# Mutating a minibinder against a sucrose-phosphatase C-terminal domain-containing protein from Halobacteriales

Target sequence: MPLRLALDGWDMVTPSACRAEINALHEFFVAWFDGSVPRRKLSRLERALAPEFEMVTTEGERVDHAALVDGLAESYGRTEGESFDIEVRDVEALGLFEDHAVVRYEEWQRRGEEDTGRVSMALFRGDADAPEGVVWVTLQETALEG

Starting binder sequence: ESLALRILFALRSQARRLIARGDFEYADIFVNAFKRIRRAAERGASDEELLRMLSDFKREAERARREMERRRQ

Here is the predicted structure of the unmutated complex.
Amino acid sequence: MPLRLALDGWDMVTPSACRAEINALHEFFVAWFDGSVPRRKLSRLERALAPEFEMVTTEGERVDHAALVDGLAESYGRTEGESFDIEVRDVEALGLFEDHAVVRYEEWQRRGEEDTGRVSMALFRGDADAPEGVVWVTLQETALEG
Amino acid sequence: ESLALRILFALRSQARRLIARGDFEYADIFVNAFKRIRRAAERGASDEELLRMLSDFKREAERARREMERRRQ
Repeated sequence: MPLRLALDGWDMVTPSACRAEINALHEFFVAWFDGSVPRRKLSRLERALAPEFEMVTTEGERVDHAALVDGLAESYGRTEGESFDIEVRDVEALGLFEDHAVVRYEEWQRRGEEDTGRVSMALFRGDADAPEGVVWVTLQETALEG
Repeated sequence: ESLALRILFALRSQARRLIARGDFEYADIFVNAFKRIRRAAERGASDEELLRMLSDFKREAERARREMERRRQ
């Protein structure tokens, strides 16, 4: 009997995989907005999102998979020639549920001399084909006072 | 049952207990060891290699446990 069958294909999502994805995606966003990665790399976002992905922005807007991908495509190079950076802070797993994880983290954006922060809660699902082995399923962002 | 299955059942069981307690960072180490050892076993690793991997995991887990106790103090 193959080991996969004996173990029911057990496939646990880990905090370390989620942390890696959060960090990698935000580094990708910085490079994308700076125009320093090829446009074909939009696929990095596409591969990281569950088909049913949806988020709520700090403005209360609901953004689905297609809208996020289209919005990122339209934003290529938007900070070229500007000082822009994203710092991820305080990544904390709040729950692990077999193939899903709930993770909270902070995202701090510096644009010129302006700092803006948000705290985010994300739901991840394990996916071996994803860049870091997890896909984003749901994201809720809440603005922090600067 | 094979050595591989005995190791993998034990790692899964311990990881599930740690998750139920909310020890997610410690559980992370057990889950990753489970995945590494499963992959090796699927490729036909010998019992000797699996025991070496288990020994490496035990050292990793002990270091992590000590670190977690230090941070709580």

Every structure and every outcome described here comes from a model's prediction; none has been measured in an experiment.

## 1. Lys35Glu

The first mutation is on the binder's second helix. Lys35 uses its side chain to hydrogen-bond to the backbone of the target's Met12, and the target's acidic Asp11 is close by. Lys35Glu replaces a positive side chain with a negative one.

The Lys35Glu variant of the binder is predicted to lose a great deal of affinity, so the starting binder remains the best design so far. The model cannot place this variant on the target with any confidence, so there are no new contacts to read. A likely reason is charge: a negative side chain is poorly suited to a spot beside Asp11.

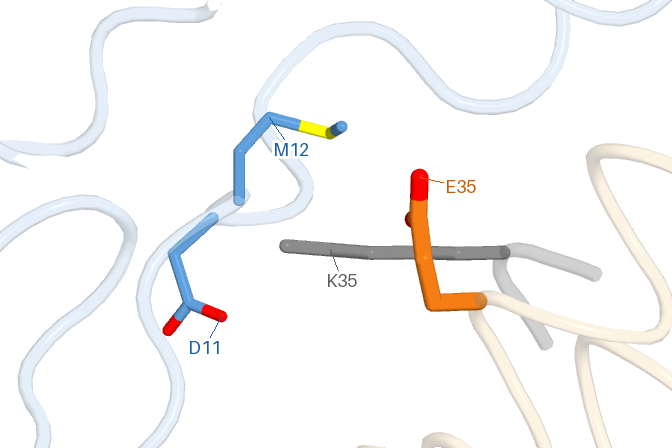
Close-up of Lys35Glu with the target's Asp11 and Met12; the old side chain is gray, the new one orange and the target's residues blue. Only one of the repeated predictions is pictured each time, with dashes for its possible hydrogen bonds; the description keeps to bonds found in a majority of the models.

## 2. Phe24Val

Phe24 is also on the second helix. Its aromatic ring rests against a strand of the target, touching Ala93, Leu94, Gly95 and Leu96. Phe24Val keeps the side chain greasy but makes it much smaller.

The prediction is that Phe24Val renders the binder far less sticky toward the target, and Phe24 stays. Again the model offers no trustworthy placement, so what Val24 might touch is unknown. Valine probably fills too little of the space that the phenylalanine ring occupies.

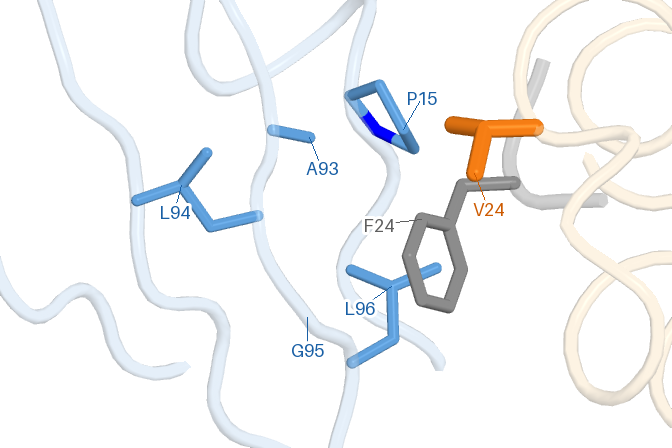
Close-up of Phe24Val with the target's Pro15, Ala93, Leu94, Gly95 and Leu96.

## 3. Glu25Tyr

Next door to Phe24, the binder's Glu25 forms a salt bridge with the target's Arg19. Glu25Tyr exchanges that negative side chain for a neutral, bulky aromatic one.

Glu25Tyr on the binder: predicted binding falls steeply vs. the best design so far, which is still the starting binder. No reliable pose comes out for the variant. Tyrosine carries no charge to pair with Arg19, so losing the salt bridge is a plausible part of the cause.

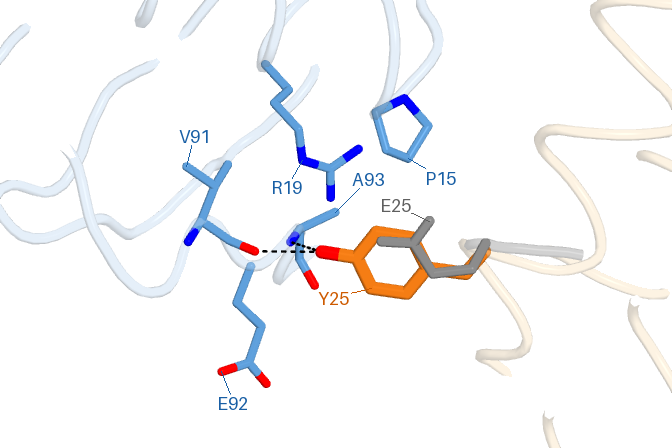
Close-up of Glu25Tyr with the target's Pro15, Arg19, Val91, Glu92 and Ala93.

## 4. Phe24Lys

This design returns to Phe24 and its contacts with Ala93, Leu94, Gly95 and Leu96. Where valine kept the greasy character and gave up size, Phe24Lys gives up the greasy character, putting a long, positively charged side chain against the same strand.

The Phe24Lys variant of the binder is predicted to lose affinity heavily, and Phe24 is kept once more. The model does not settle on a believable complex. Lysine's charge is probably costly here, because the neighboring target residues are mostly nonpolar and offer it no obvious partner.

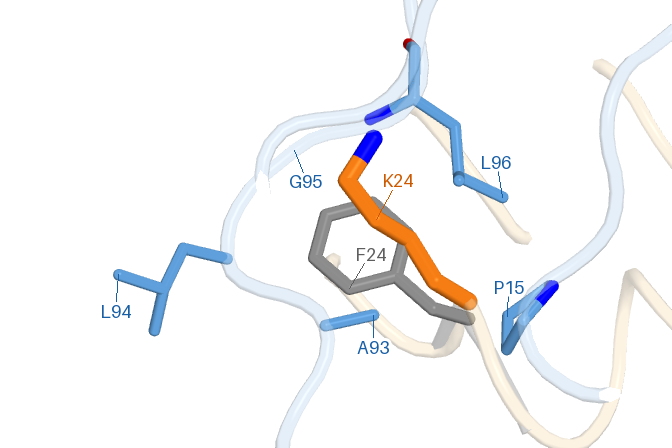
Close-up of Phe24Lys, with the variant laid onto the earlier design's pose, and the target's Pro15, Ala93, Leu94, Gly95 and Leu96.

## 5. Asn32Arg

Asn32 lies further along the second helix, where it hydrogen-bonds to the target's Ser16. Asn32Arg swaps a short, neutral polar side chain for a long, positively charged one.

The prediction is that Asn32Arg renders the binder stickier toward the target, a clear improvement. The mutation is carried forward, and the binder with Arg32 becomes the best design so far.

The new contacts look thinner, not richer. Arg32 only grazes Thr14 and Ser16, the hydrogen bond from position 32 is gone, and the binder's Asp28 no longer hydrogen-bonds to Thr14. The listed contacts therefore do not explain the gain, and it is best to leave the cause open.

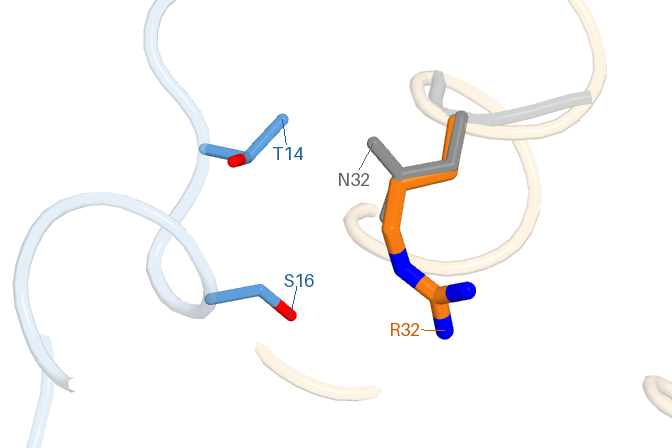
Close-up of Asn32Arg with the target's Thr14 and Ser16.

## 6. Asp28Glu

Asp28 sits one helical turn before Arg32. It touches the target's Pro15 and hydrogen-bonds to Ser16 twice over, to its backbone and to its side chain. Asp28Glu is about as gentle as a mutation gets: the negative charge stays and the side chain grows slightly longer.

Asp28Glu on the binder: predicted binding is far down vs. the best design so far, so Asp28 remains. The model finds no dependable pose. Since the charge is unchanged, the extra length is the likely problem, perhaps because it disturbs the close fit around Ser16.

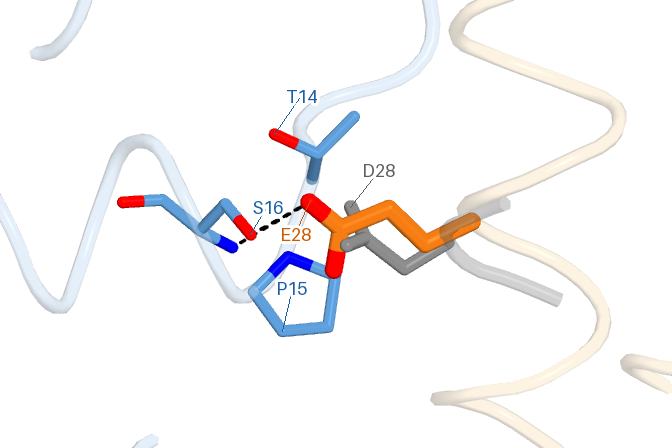
Close-up of Asp28Glu with the target's Thr14, Pro15 and Ser16.

## 7. Phe24Ile

Position 24 comes up again, with Phe24 still lying against Ala93, Leu94, Gly95 and Leu96. Phe24Ile tries a branched, greasy side chain that is larger than valine but lacks an aromatic ring.

The Phe24Ile variant of the binder is predicted to lose much of its affinity, and the design with Phe24 and Arg32 stands. There is no confident placement to examine. Isoleucine is nonpolar, so greasiness alone does not seem to be enough; the size and flat shape of the ring probably matter too.

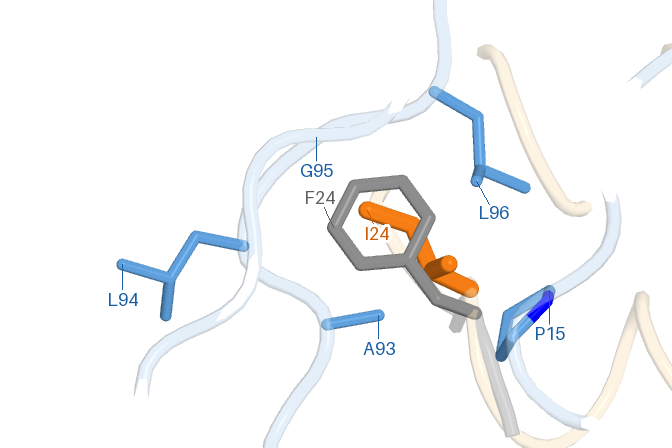
Close-up of Phe24Ile with the target's Pro15, Ala93, Leu94, Gly95 and Leu96.

## 8. Val31Leu

Val31, beside Arg32 on the second helix, touches the target's Met12 and Thr14. Val31Leu keeps the side chain nonpolar and makes it somewhat larger.

The model predicts that Val31Leu renders the binder stickier toward the target, again a clear improvement. Leu31 is carried forward alongside Arg32.

Leu31 keeps Met12 and Thr14 and adds Trp10. Around it, the binder's Arg16 now meets Trp10, Arg32 hydrogen-bonds to Ser16, and Lys35 touches Thr14. In exchange, Ala15 lets go of Trp10 and Ile19 of Met12. The simplest inference is that leucine's extra bulk lets it cover more of the target's nonpolar surface.

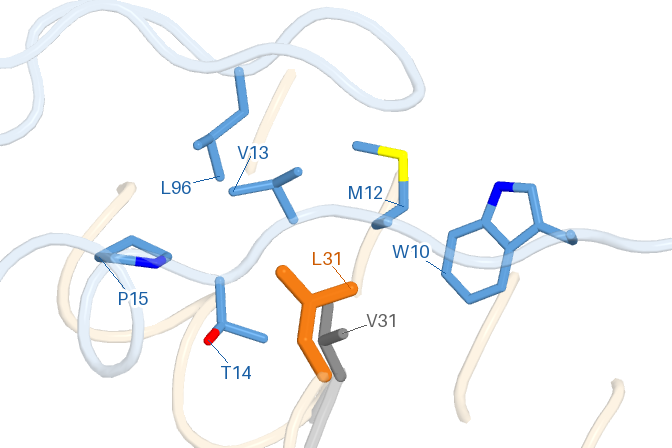
Close-up of Val31Leu with the target's Trp10, Met12, Val13, Thr14, Pro15 and Leu96.

## 9. Arg38Tyr

Arg38 is near the far end of the contact region on the second helix. Its side chain hydrogen-bonds to the backbone of the target's Trp10 and forms a salt bridge with Asp11. Arg38Tyr removes the positive charge and installs an aromatic ring.

Arg38Tyr on the binder: predicted binding is up vs. the best design so far, by a clear margin. The mutation is carried forward, joining Arg32 and Leu31.

Tyr38 gives up both polar interactions and rests on the target's Leu3 and Leu7 instead. Nonpolar contact with these two leucines probably repays the lost hydrogen bond and salt bridge. An interaction that looks strong on paper is not always the best use of a position.

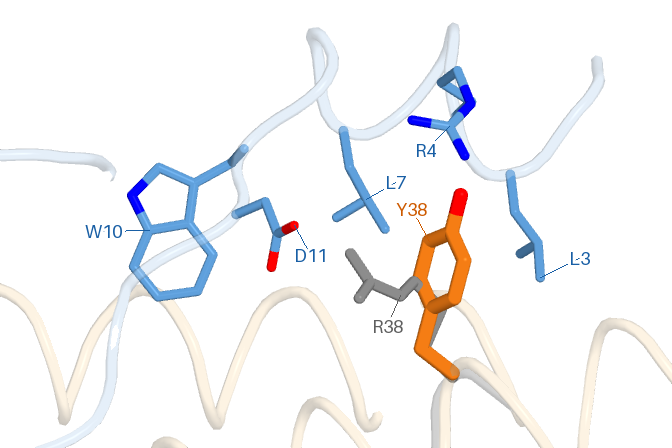
Close-up of Arg38Tyr with the target's Leu3, Arg4, Leu7, Trp10 and Asp11.

## 10. Leu8Val

Attention moves to the binder's first helix, where Leu8 sits against the target's Leu7. Leu8Val trims the side chain while keeping it nonpolar.

The Leu8Val variant of the binder is predicted to lose affinity by a wide margin, so Leu8 stays. This time there is a pose to inspect. Val8 still touches Leu7, but other contacts disappear: the binder's Leu5 with Ala6, Arg12 with the backbone of Leu7, and the salt bridge between Lys35 and Asp11. The smaller side chain may hold this part of the helix less snugly against the target.

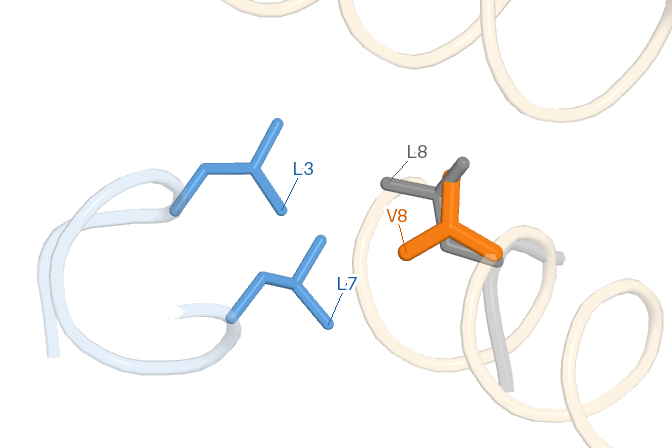
Close-up of Leu8Val with the target's Leu3 and Leu7.

## 11. Leu31Met

Leu31, introduced three designs ago, touches the target's Trp10, Met12 and Thr14. Leu31Met swaps it for another nonpolar side chain, unbranched and more flexible.

Leu31Met is predicted to render the binder much less sticky toward the target, and Leu31 is retained. Met31 keeps Met12 and Thr14 and reaches Leu96, but loses Trp10, although the binder's Ala15 now touches that tryptophan. Losing the direct contact between position 31 and Trp10 may contribute, yet so modest a change in contacts does not fully account for so large a drop.

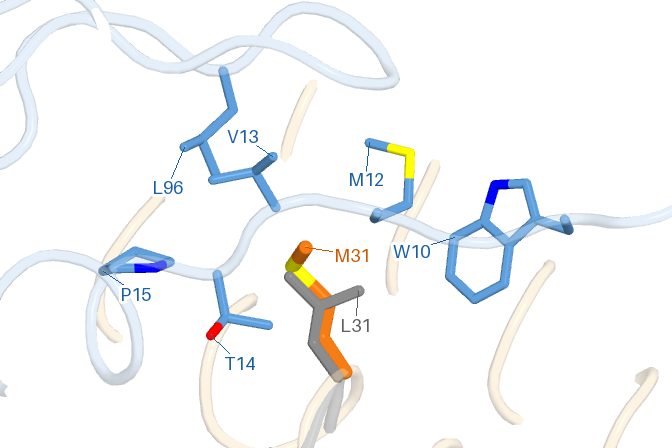
Close-up of Leu31Met with the target's Trp10, Met12, Val13, Thr14, Pro15 and Leu96.

## 12. Asp28Phe

Asp28 now touches both Pro15 and Ser16 of the target, and still hydrogen-bonds to the backbone and the side chain of Ser16. Asp28Phe is a drastic change, from small and charged to large and greasy.

Asp28Phe on the binder: predicted binding drops sharply vs. the best design so far, and Asp28 holds its place. The model gives no pose worth interpreting. Phenylalanine's side chain cannot form the hydrogen bonds that aspartate makes with Ser16, which is a likely reason for the loss.

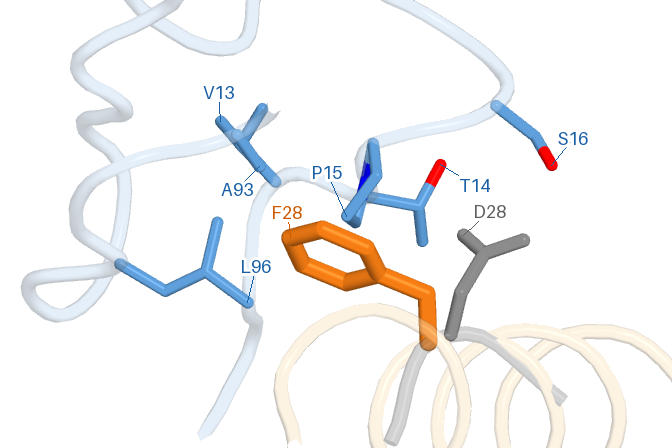
Close-up of Asp28Phe, with the variant laid onto the earlier design's pose, and the target's Val13, Thr14, Pro15, Ser16, Ala93 and Leu96.

## 13. Arg12Phe

On the first helix, Arg12 does two jobs: its side chain hydrogen-bonds to the backbone of the target's Leu7, and it lies against Trp10. Arg12Phe offers an aromatic ring in place of the charged chain.

The Arg12Phe variant of the binder is predicted to lose affinity severely, so Arg12 stays. Phe12 drops both of the old contacts and touches the target's Met12. Nearby, the binder's Leu5 loses Ala6, while Leu8 and Phe9 both lose Leu7. Lys35 gains a hydrogen bond to the backbone of Trp10, evidently too little to compensate. The missing hydrogen bond at Leu7 is a probable contributor.

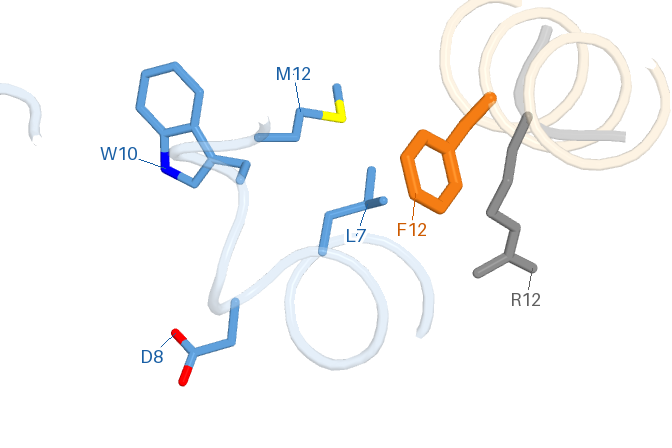
Close-up of Arg12Phe with the target's Leu7, Asp8, Trp10 and Met12.

## 14. Leu8Met

Leu8, which sits against the target's Leu7, is tested a second time. Leu8Met keeps a nonpolar side chain but makes it longer and more flexible.

The model expects Leu8Met to render the binder far less sticky toward the target, and Leu8 is kept. Met8 touches Leu7 and adds Leu3, so its own contacts look slightly better. The losses are elsewhere: Arg12 no longer hydrogen-bonds to the backbone of Leu7, Arg16 leaves Trp10, and Lys35 loses its salt bridge with Asp11. Leucine's shape seems to suit the spot better than a longer chain does.

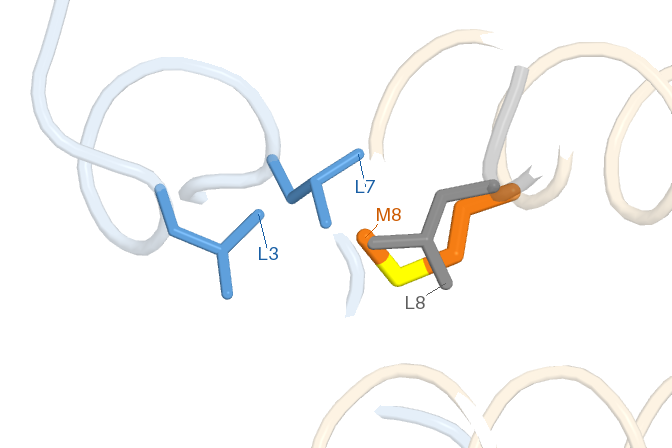
Close-up of Leu8Met with the target's Leu3 and Leu7.

## 15. Phe24Trp

Phe24 still covers Ala93, Leu94, Gly95 and Leu96. Phe24Trp keeps the aromatic character and makes the side chain larger.

Phe24Trp on the binder: predicted binding is far below the best design so far, and Phe24 survives again. No convincing pose emerges. Tryptophan is aromatic and mostly nonpolar, so its extra bulk is the natural suspect.

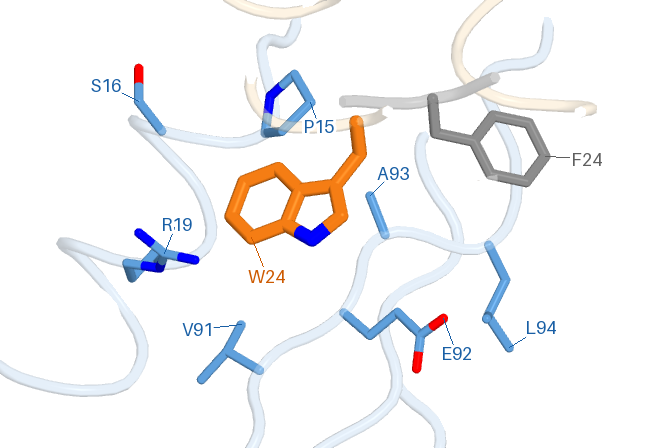
Close-up of Phe24Trp with the target's Pro15, Ser16, Arg19, Val91, Glu92, Ala93 and Leu94.

## 16. Phe34Tyr

Phe34, on the second helix, touches the target's Leu7 and Trp10. Phe34Tyr keeps the ring and adds a hydroxyl group.

The Phe34Tyr variant of the binder is predicted to keep its affinity, about level with the best design so far. With no advantage shown, it is not carried forward. Tyr34 still touches Leu7 and Trp10, and the binder's Leu5 picks up a contact with Leu7. The preserved aromatic ring probably explains why so little changes.

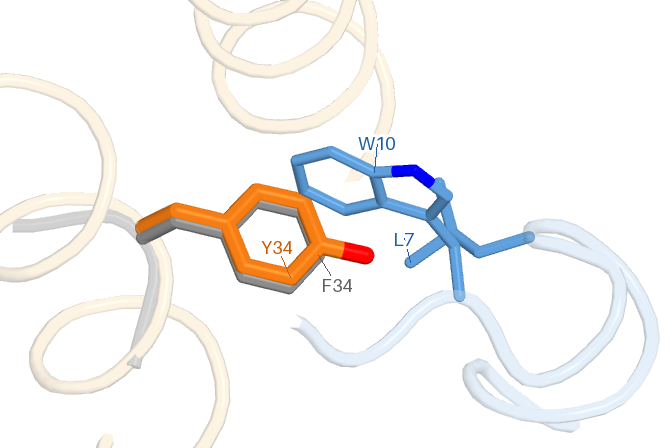
Close-up of Phe34Tyr with the target's Leu7 and Trp10.

## 17. Tyr38Trp

Tyr38, carried forward from the Arg38Tyr design, rests on the target's Leu3 and Leu7. Tyr38Trp trades it for a larger aromatic side chain.

By prediction, Tyr38Trp renders the binder less sticky toward the target, a clear step down, and Tyr38 is kept. Trp38 holds on to Leu3 but exchanges Leu7 for Arg4. Losing the nonpolar contact with Leu7 is a reasonable explanation.

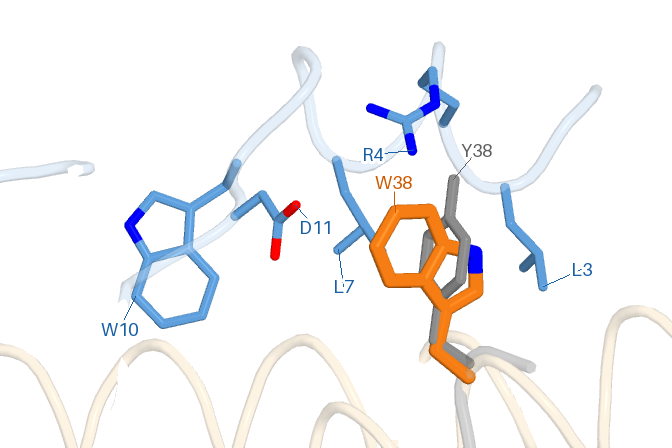
Close-up of Tyr38Trp with the target's Leu3, Arg4, Leu7, Trp10 and Asp11.

## The final design

The overall best design carries three mutations, Asn32Arg, Val31Leu and Arg38Tyr, and is predicted to bind far better than the starting binder.

Final binder sequence: ESLALRILFALRSQARRLIARGDFEYADIFLRAFKRIYRAAERGASDEELLRMLSDFKREAERARREMERRRQ

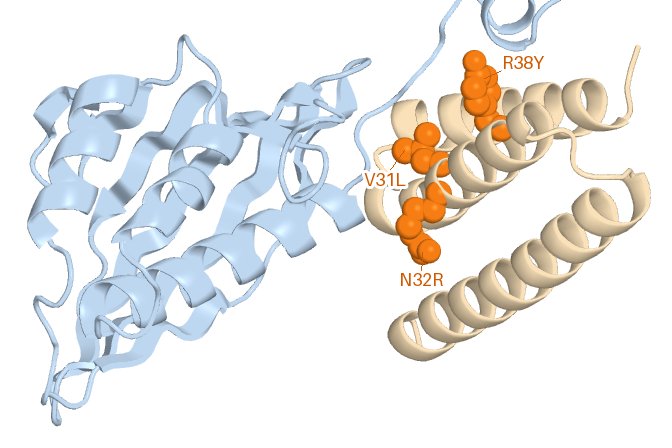
The whole final complex, with the target in pale blue, the binder in pale orange and the side chains that differ from the start as orange spheres.

## What this target wants from a binder

The predictions favor a two-helix surface that combines close-fitting nonpolar side chains with a few well-placed polar ones. Phenylalanine at position 24 is the firmest preference: against the Ala93 to Leu96 strand, smaller, charged and larger replacements all fare far worse. Position 8 favors leucine over both valine and methionine, and position 31 favors leucine over the same two. Position 38 favors tyrosine, ahead of arginine and tryptophan, while position 34 accepts either phenylalanine or tyrosine.

Among the polar positions, 28 favors aspartate, whose hydrogen bonds to Ser16 tolerate neither a longer acid nor a greasy ring. Arginine at 12 and lysine at 35 are each supported by a single failed replacement. So is glutamate at 25, though its salt bridge with Arg19 is not among the final design's contacts, which leaves its role less certain. Arginine at 32 is favored over asparagine for reasons the contacts do not reveal.

What to avoid, then, is a negative charge near Asp11, a charged side chain against the Ala93 to Leu96 strand, and the assumption that a similar residue is a safe one. Several of the mildest mutations here are predicted to be among the most damaging.